Side-chain substitutions in a minibinder against a UBC core domain

The site on this UBC core domain-containing protein poses a problem of mixed chemistry. A helix and the loops around it present aromatic and aliphatic side chains among acidic ones, so a binder has to meet nonpolar surface alongside charged groups that are costly to remove from water. The binder here is a 66-residue minibinder with three helices. All structures and binding outcomes are computed predictions, not measurements.

Target sequence: MSKVPRSFRLLEELEKGEKGMGPESCSYGLADGDDITMTRWNGTILGPPHSNHENRIYSLSIECGPNYPDAPPVLFFISKINLPCVSPKTGQVMPSEFHLLRDWKRSCTMEKILLELRKEMASPSNKRLPQPKEGSTFK

Starting binder sequence: SDFDLVNPYVDRIMRYLAEDPEKFLVFFKALKASVEENHGGTRKGRRAAAFLQILIDELKEYIRRQ

The predicted pose of the binder on its target:
Amino acid sequence: MSKVPRSFRLLEELEKGEKGMGPESCSYGLADGDDITMTRWNGTILGPPHSNHENRIYSLSIECGPNYPDAPPVLFFISKINLPCVSPKTGQVMPSEFHLLRDWKRSCTMEKILLELRKEMASPSNKRLPQPKEGSTFK
Amino acid sequence: SDFDLVNPYVDRIMRYLAEDPEKFLVFFKALKASVEENHGGTRKGRRAAAFLQILIDELKEYIRRQ
């Protein structure tokens, strides 16, 4: 069975993110264009309509470690958010609380993670959660 | 960016990994040699060559596991 190697998978994700072939509500890209290991990435999510996240742009950091995509990435919200799967202290998307990271499959992508996080924001249980001051950050 | 030499070939990379990874390895080795010859005196050229070496090493391991 042929598994696409880490750097080739990340090049595929990089091209998709750069060519705007992903959804308009989420974007991602390399944090440092000189990072030849393609380890650190930035992500953004536009808060969904009809929710307390509406019209906010959430920034995230994404780390694709040396075992990615066999192992999941580590994600942190930089923009403060009140969402059950996100640590209120650190902004980390907690694997035990987010199904794509808990039940990780190597076919999963940064795009899919960002889209599913946005879906969590829009869910009936989460869309009315009180949100921190717009523009505040975990750091 | 350091990926500019590879980005135009990304779609072909995915196809060649499935069809003929050995020819793809030959291609990357030739590309790395060309970068070293023509751009090895610059920081960006040396980083591009280092990136190509990462791809070469991963591709060798991929071929071994076939």

In the starting complex, binder Ile13, Met14, Leu17, Phe28 and Leu55 surround target Phe8, while binder Phe3 and Phe51 lie against target Leu11, Ile36 and Met38. Each mutant is made from the best design so far, called the baseline, and is compared with it.

For binding to the target, L55Y+R65Y is predicted to be highly detrimental. In the baseline, Leu55 on binder helix 3 rests against target Phe8 and Leu11, and binder Arg65 only grazes target Lys3. The mutant cannot be placed reliably, so its contacts are unknown. A larger, hydroxyl-bearing ring may fit poorly at position 55, but the two substitutions cannot be judged separately.

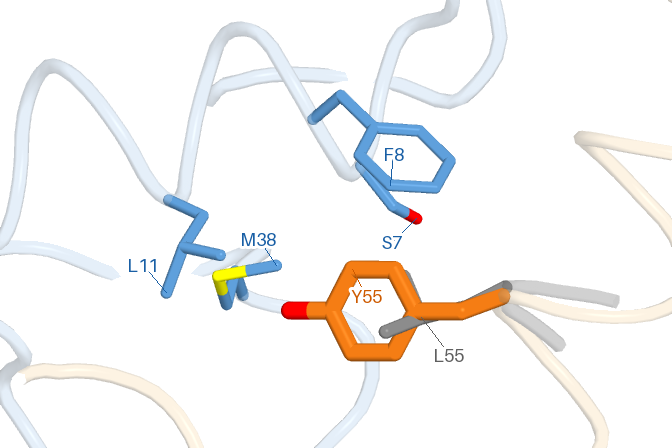
The L55Y site, with the old side chain in gray, the new one in orange, and target Ser7, Phe8, Leu11 and Met38 in blue. Only one of the repeated predictions is pictured each time, with dashes for its possible hydrogen bonds; the discussion ignores those that don't recur across predictions.

When introduced into this binder, N7F greatly improves predicted binding. Asn7 on binder helix 1 makes only glancing contact with target Leu11, Glu15 and Glu18, whereas phenylalanine settles against target Leu14 and Glu15. A nonpolar side chain probably suits the leucine and the methylene groups of the glutamate better than an amide does. This mutant becomes the baseline.

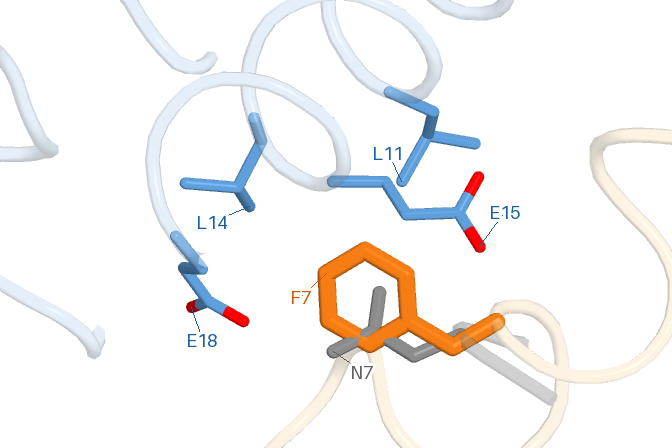
N7F with target Leu11, Leu14, Glu15 and Glu18.

After D2N+E58R, the predicted affinity for the target is much lower. Asp2 on binder helix 1 touches target Ile36 and lies near the like charge of target Asp34. Glu58 on binder helix 3 contacts target Pro5 and hydrogen bonds to both the backbone and side chain of target Ser7. No dependable arrangement emerges for the mutant. Arginine cannot replace a carboxylate as a hydrogen-bond acceptor, which is a plausible cause, although D2N may also contribute.

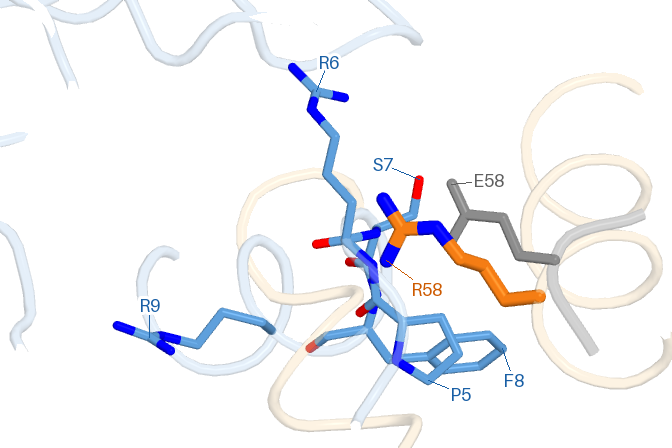
E58R, with the mutant laid onto the earlier design's pose, beside target Pro5, Arg6, Ser7, Phe8 and Arg9.

Consider R47L, which is predicted to hurt binding severely. Arg47 on binder helix 3 lies against target Asp34 and Ile36 and forms a salt bridge with the aspartate. Leucine still touches Asp34 but cannot pair with its charge. Binder Phe3 and Leu55 also lose target Leu11, and new hydrogen bonds from binder Ser1 to target Glu18 do not make up the difference. In this baseline, the acidic loop seems to depend on Arg47 for a positive partner.

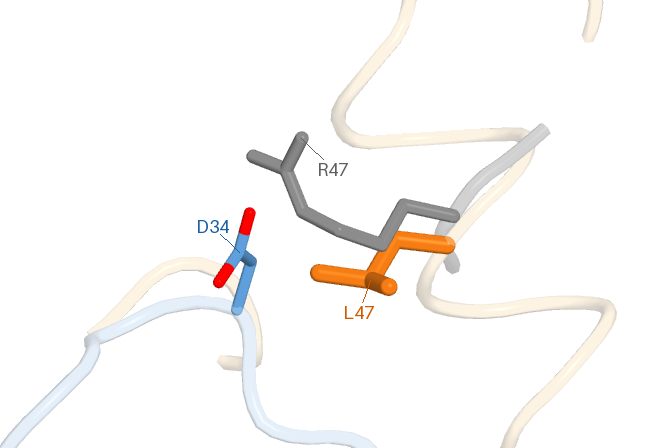
R47L, with the old binder laid onto the new pose, beside target Asp34.

For binding to the target, L59A is computed to be strongly detrimental. Leu59 on binder helix 3 presses against target Phe8, which alanine scarcely reaches. Binder Leu17 gains contact with that ring, but binder Phe3, Val10 and Met14 lose target Leu11, Glu12 and Val4, respectively. The cost may reflect thinner packing around Phe8 in this baseline, together with those wider shifts.

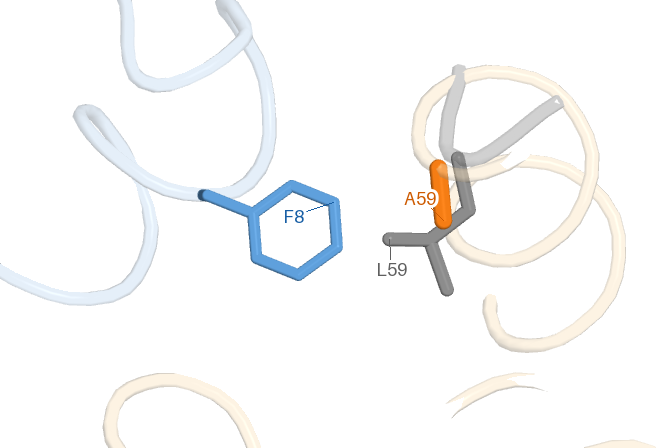
L59A with target Phe8.

When introduced into the baseline, R15I impairs modelled binding. Neither arginine nor isoleucine at this position on binder helix 1 keeps a stable contact with the target, so direct contacts do not explain the result. An indirect effect is possible, since binder Met14 loses target Glu12 and binder Leu59 loses target Phe8.

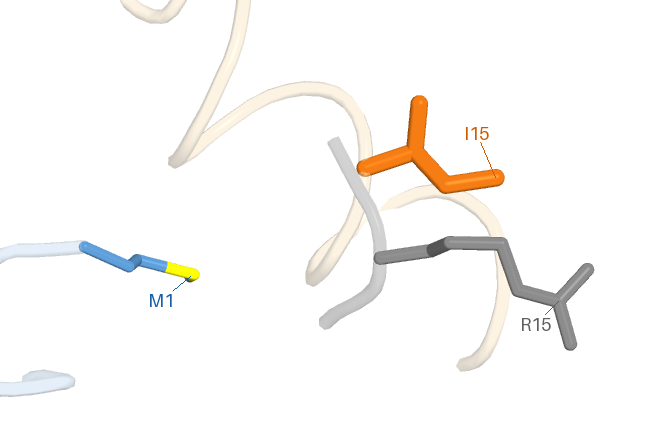
R15I with target Met1.

After F24L, the expected affinity is higher. Phe24 on binder helix 2 has no lasting contact with the target, and leucine just brushes target Phe8. Binder Leu17 gains packing against target Val4 and Phe8, while binder Phe3, Arg47 and Leu59 lose target Leu11, Ile36 and Phe8, respectively. The smaller side chain may let its neighbors settle more favorably around the target ring. The baseline now carries N7F+F24L.

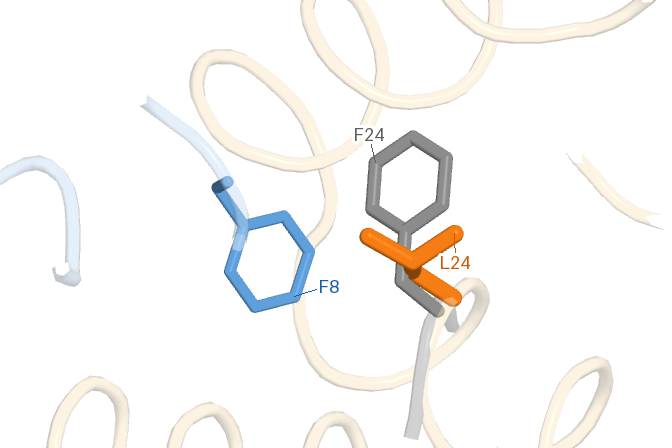
F24L with target Phe8.

Turning to I54A, the prediction is that it hurts binding badly. Ile54 on binder helix 3 covers target Ile36, whereas alanine makes no persistent contact. Binder Asp2 also loses Ile36, and binder Leu55 and Tyr62 lose target Leu11 and Lys3, respectively. Uncovering the nonpolar loop residue appears to cost more than is recovered elsewhere, even with a new salt bridge from binder Arg43 to target Asp34.

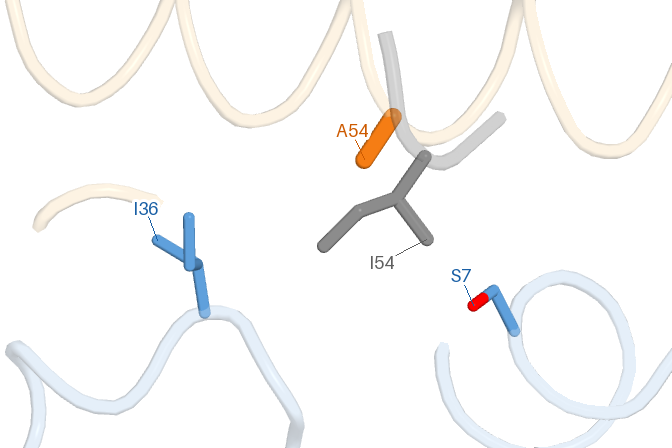
I54A with target Ser7 and Ile36.

For binding to the target, D2P+F7V is predicted to be beneficial. Proline at binder position 2 keeps contact with target Asp34 and removes a like charge beside it, but gives up target Ile36 and a backbone hydrogen bond to target Gly33. Valine at binder position 7 retains target Glu15 but not Leu14 or Glu18. Elsewhere, binder Arg43 forms a salt bridge with Asp34, and binder Leu24 closes onto target Phe8. Relief of repulsion may help, and proline is generally well tolerated at the start of a helix, but neither substitution can be credited alone. Both join F24L in the baseline.

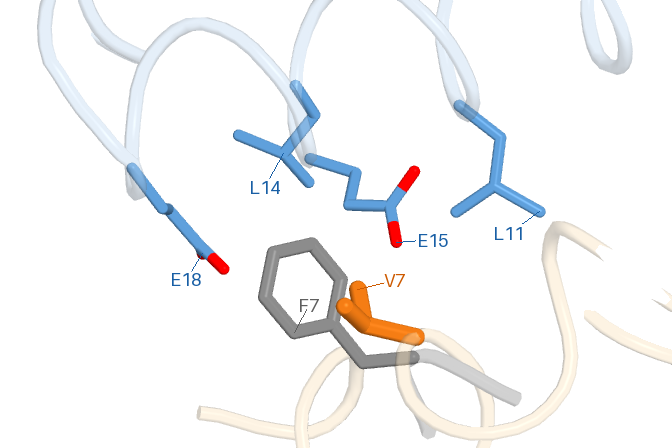
F7V with target Leu11, Leu14, Glu15 and Glu18.

When introduced into this baseline, R43P has little effect on predicted binding. Proline removes the salt bridge between Arg43, on binder helix 3, and target Asp34, and makes no stable contact of its own. Binder Arg47, one turn away, leaves target Ile36 and the Asp34 backbone and takes over the bridge. The two arginines thus seem able to stand in for each other. The baseline keeps Arg43.

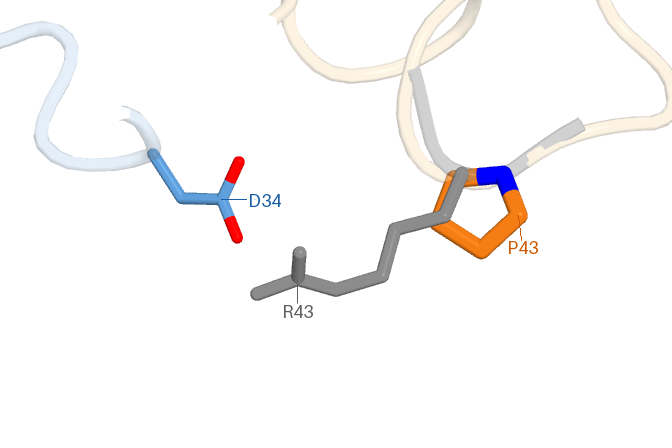
R43P with target Asp34.

After F51L, the computed affinity is about the same. Phe51 on binder helix 3 spans target Leu11, Ile36 and Met38, while leucine reaches only Ile36. Binder Phe3 picks up target Leu11 and Gly33, and binder Pro2 picks up Ile36, which may offset the loss of the ring. The substitution is not carried forward.

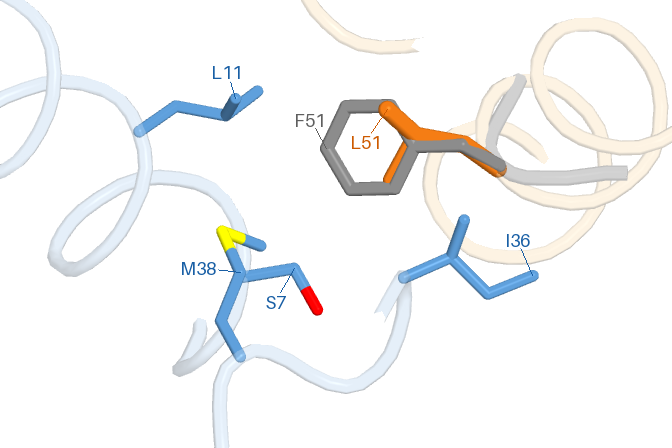
F51L with target Ser7, Leu11, Ile36 and Met38.

Consider R47L again, now in the present baseline. It leaves predicted binding essentially unchanged. Here binder Arg47 touches target Ile36 and hydrogen bonds to the backbone of target Asp34, and leucine lies against both residues without that bond. The contrast with the earlier R47L mutant probably arises because binder Arg43 now supplies the salt bridge and the repelling binder Asp2 is gone. Arg47 is retained.

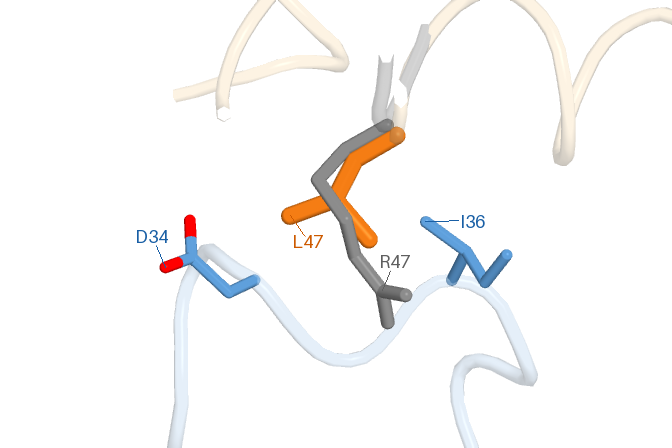
R47L with target Asp34 and Ile36.

For binding to the target, I13F is expected to be detrimental. Ile13 on binder helix 1 belongs to the cluster around target Phe8, but phenylalanine contacts target Leu11 instead. Both side chains are nonpolar, so the loss suggests that shape and placement against Phe8 matter more here than added hydrophobic bulk.

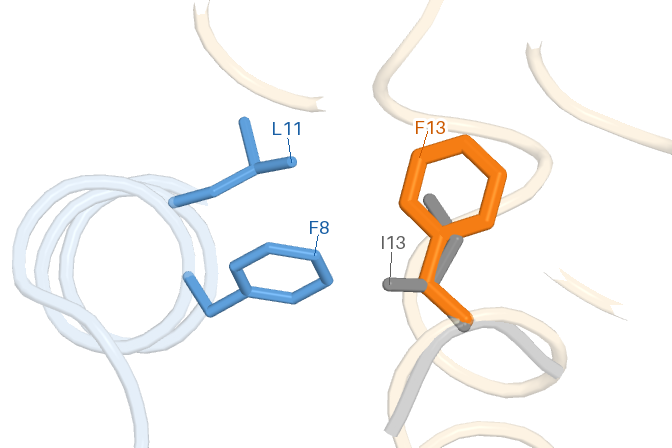
I13F with target Phe8 and Leu11.

When introduced into this binder, L24G+R47L has no appreciable effect on modelled binding. Glycine gives up the contact between binder Leu24 and target Phe8, and binder Leu47 again lies against target Asp34 and Ile36 without the backbone hydrogen bond. Binder Leu17 gains target Pro5. Because R47L alone is neutral in this baseline, the Leu24 side chain appears dispensable, so the earlier benefit of F24L may have come from removing phenylalanine. Neither substitution is kept.

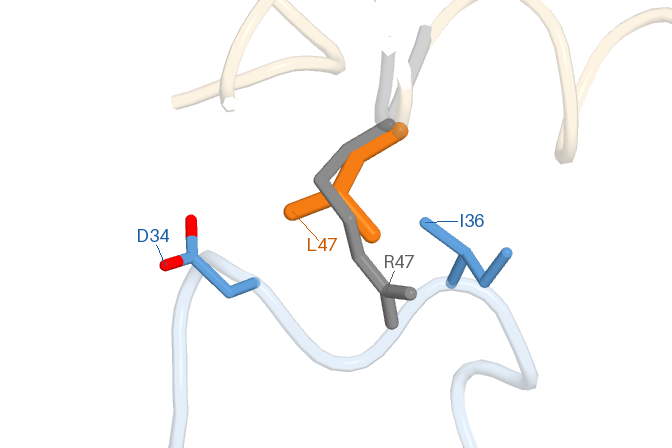
The R47L site of L24G+R47L, with target Asp34 and Ile36.

After L59N, the predicted affinity is about the same. Leucine and asparagine at binder position 59 both merely skim target Phe8. Leu59 was packed against that ring when L59A was tested, but the contact loosened with F24L, which may explain why replacing it now costs little. Asparagine also retains more bulk than alanine. The baseline is unchanged.

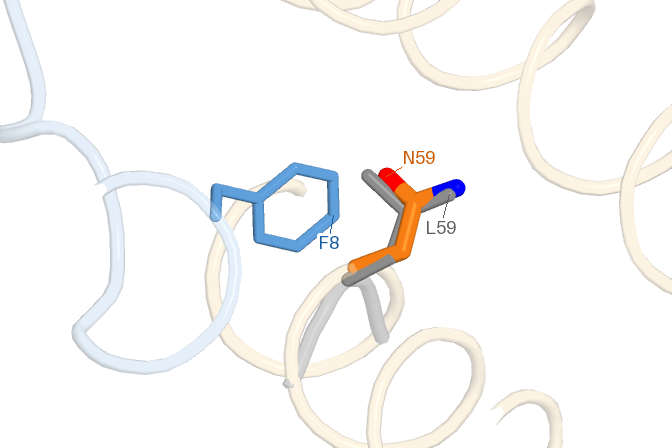
L59N with target Phe8.

As for F51I, it is not expected to change binding appreciably. Like leucine at this binder position, isoleucine keeps target Ile36 and loses Leu11 and Met38. Binder Phe3 and Val6 gain target Leu11 and binder Val7 gains target Leu14, although binder Pro2 loses target Asp34. Helix 1 again seems to compensate for a smaller side chain, and the baseline keeps Phe51.

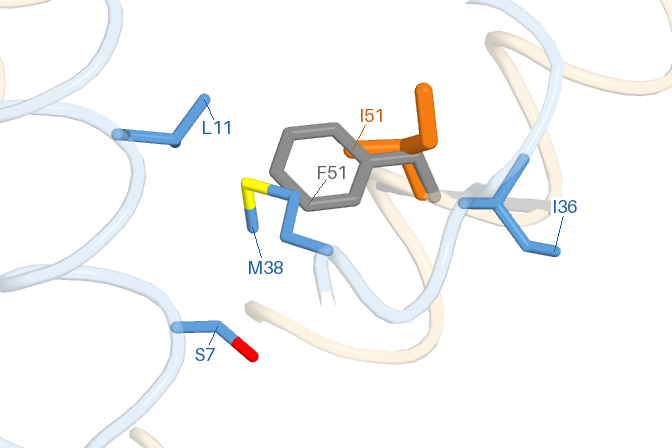
F51I with target Ser7, Leu11, Ile36 and Met38.

The best design in the series differs from the start by D2P+N7V+F24L. Its predicted binding is far better, and its interface is modelled with confidence.

Final binder sequence: SPFDLVVPYVDRIMRYLAEDPEKLLVFFKALKASVEENHGGTRKGRRAAAFLQILIDELKEYIRRQ

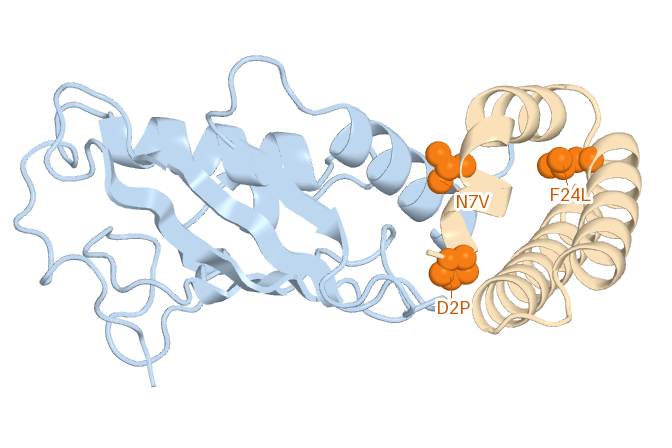
The whole final complex, with the target in pale blue, the binder in pale orange and the side chains that differ from the start as orange spheres.

The predictions favor a binder that encloses target Phe8 in nonpolar side chains, here Ile13, Met14, Leu17, Phe28 and Leu55, with something smaller than phenylalanine at position 24. They also favor nonpolar cover of target Leu11, Leu14, Ile36 and Met38, shared among binder Phe3, Val10, Phe51 and Ile54. Binder position 54 needs more reach than alanine offers, position 51 accepts leucine or isoleucine, and position 7 is nonpolar in the better designs.

At the polar edges, the predictions favor an arginine at binder position 43 or 47 paired with target Asp34 and, less certainly, an uncharged residue at position 2 and a Glu58 carboxylate to hydrogen bond with target Ser7. They argue against leaving Asp34 without a positive partner, placing phenylalanine at binder position 13 or isoleucine at 15, and shortening binder Leu59 to alanine while it rests on Phe8. Tyrosine at binder position 55 and arginine at 58 are also suspect, although each is tested only alongside another substitution.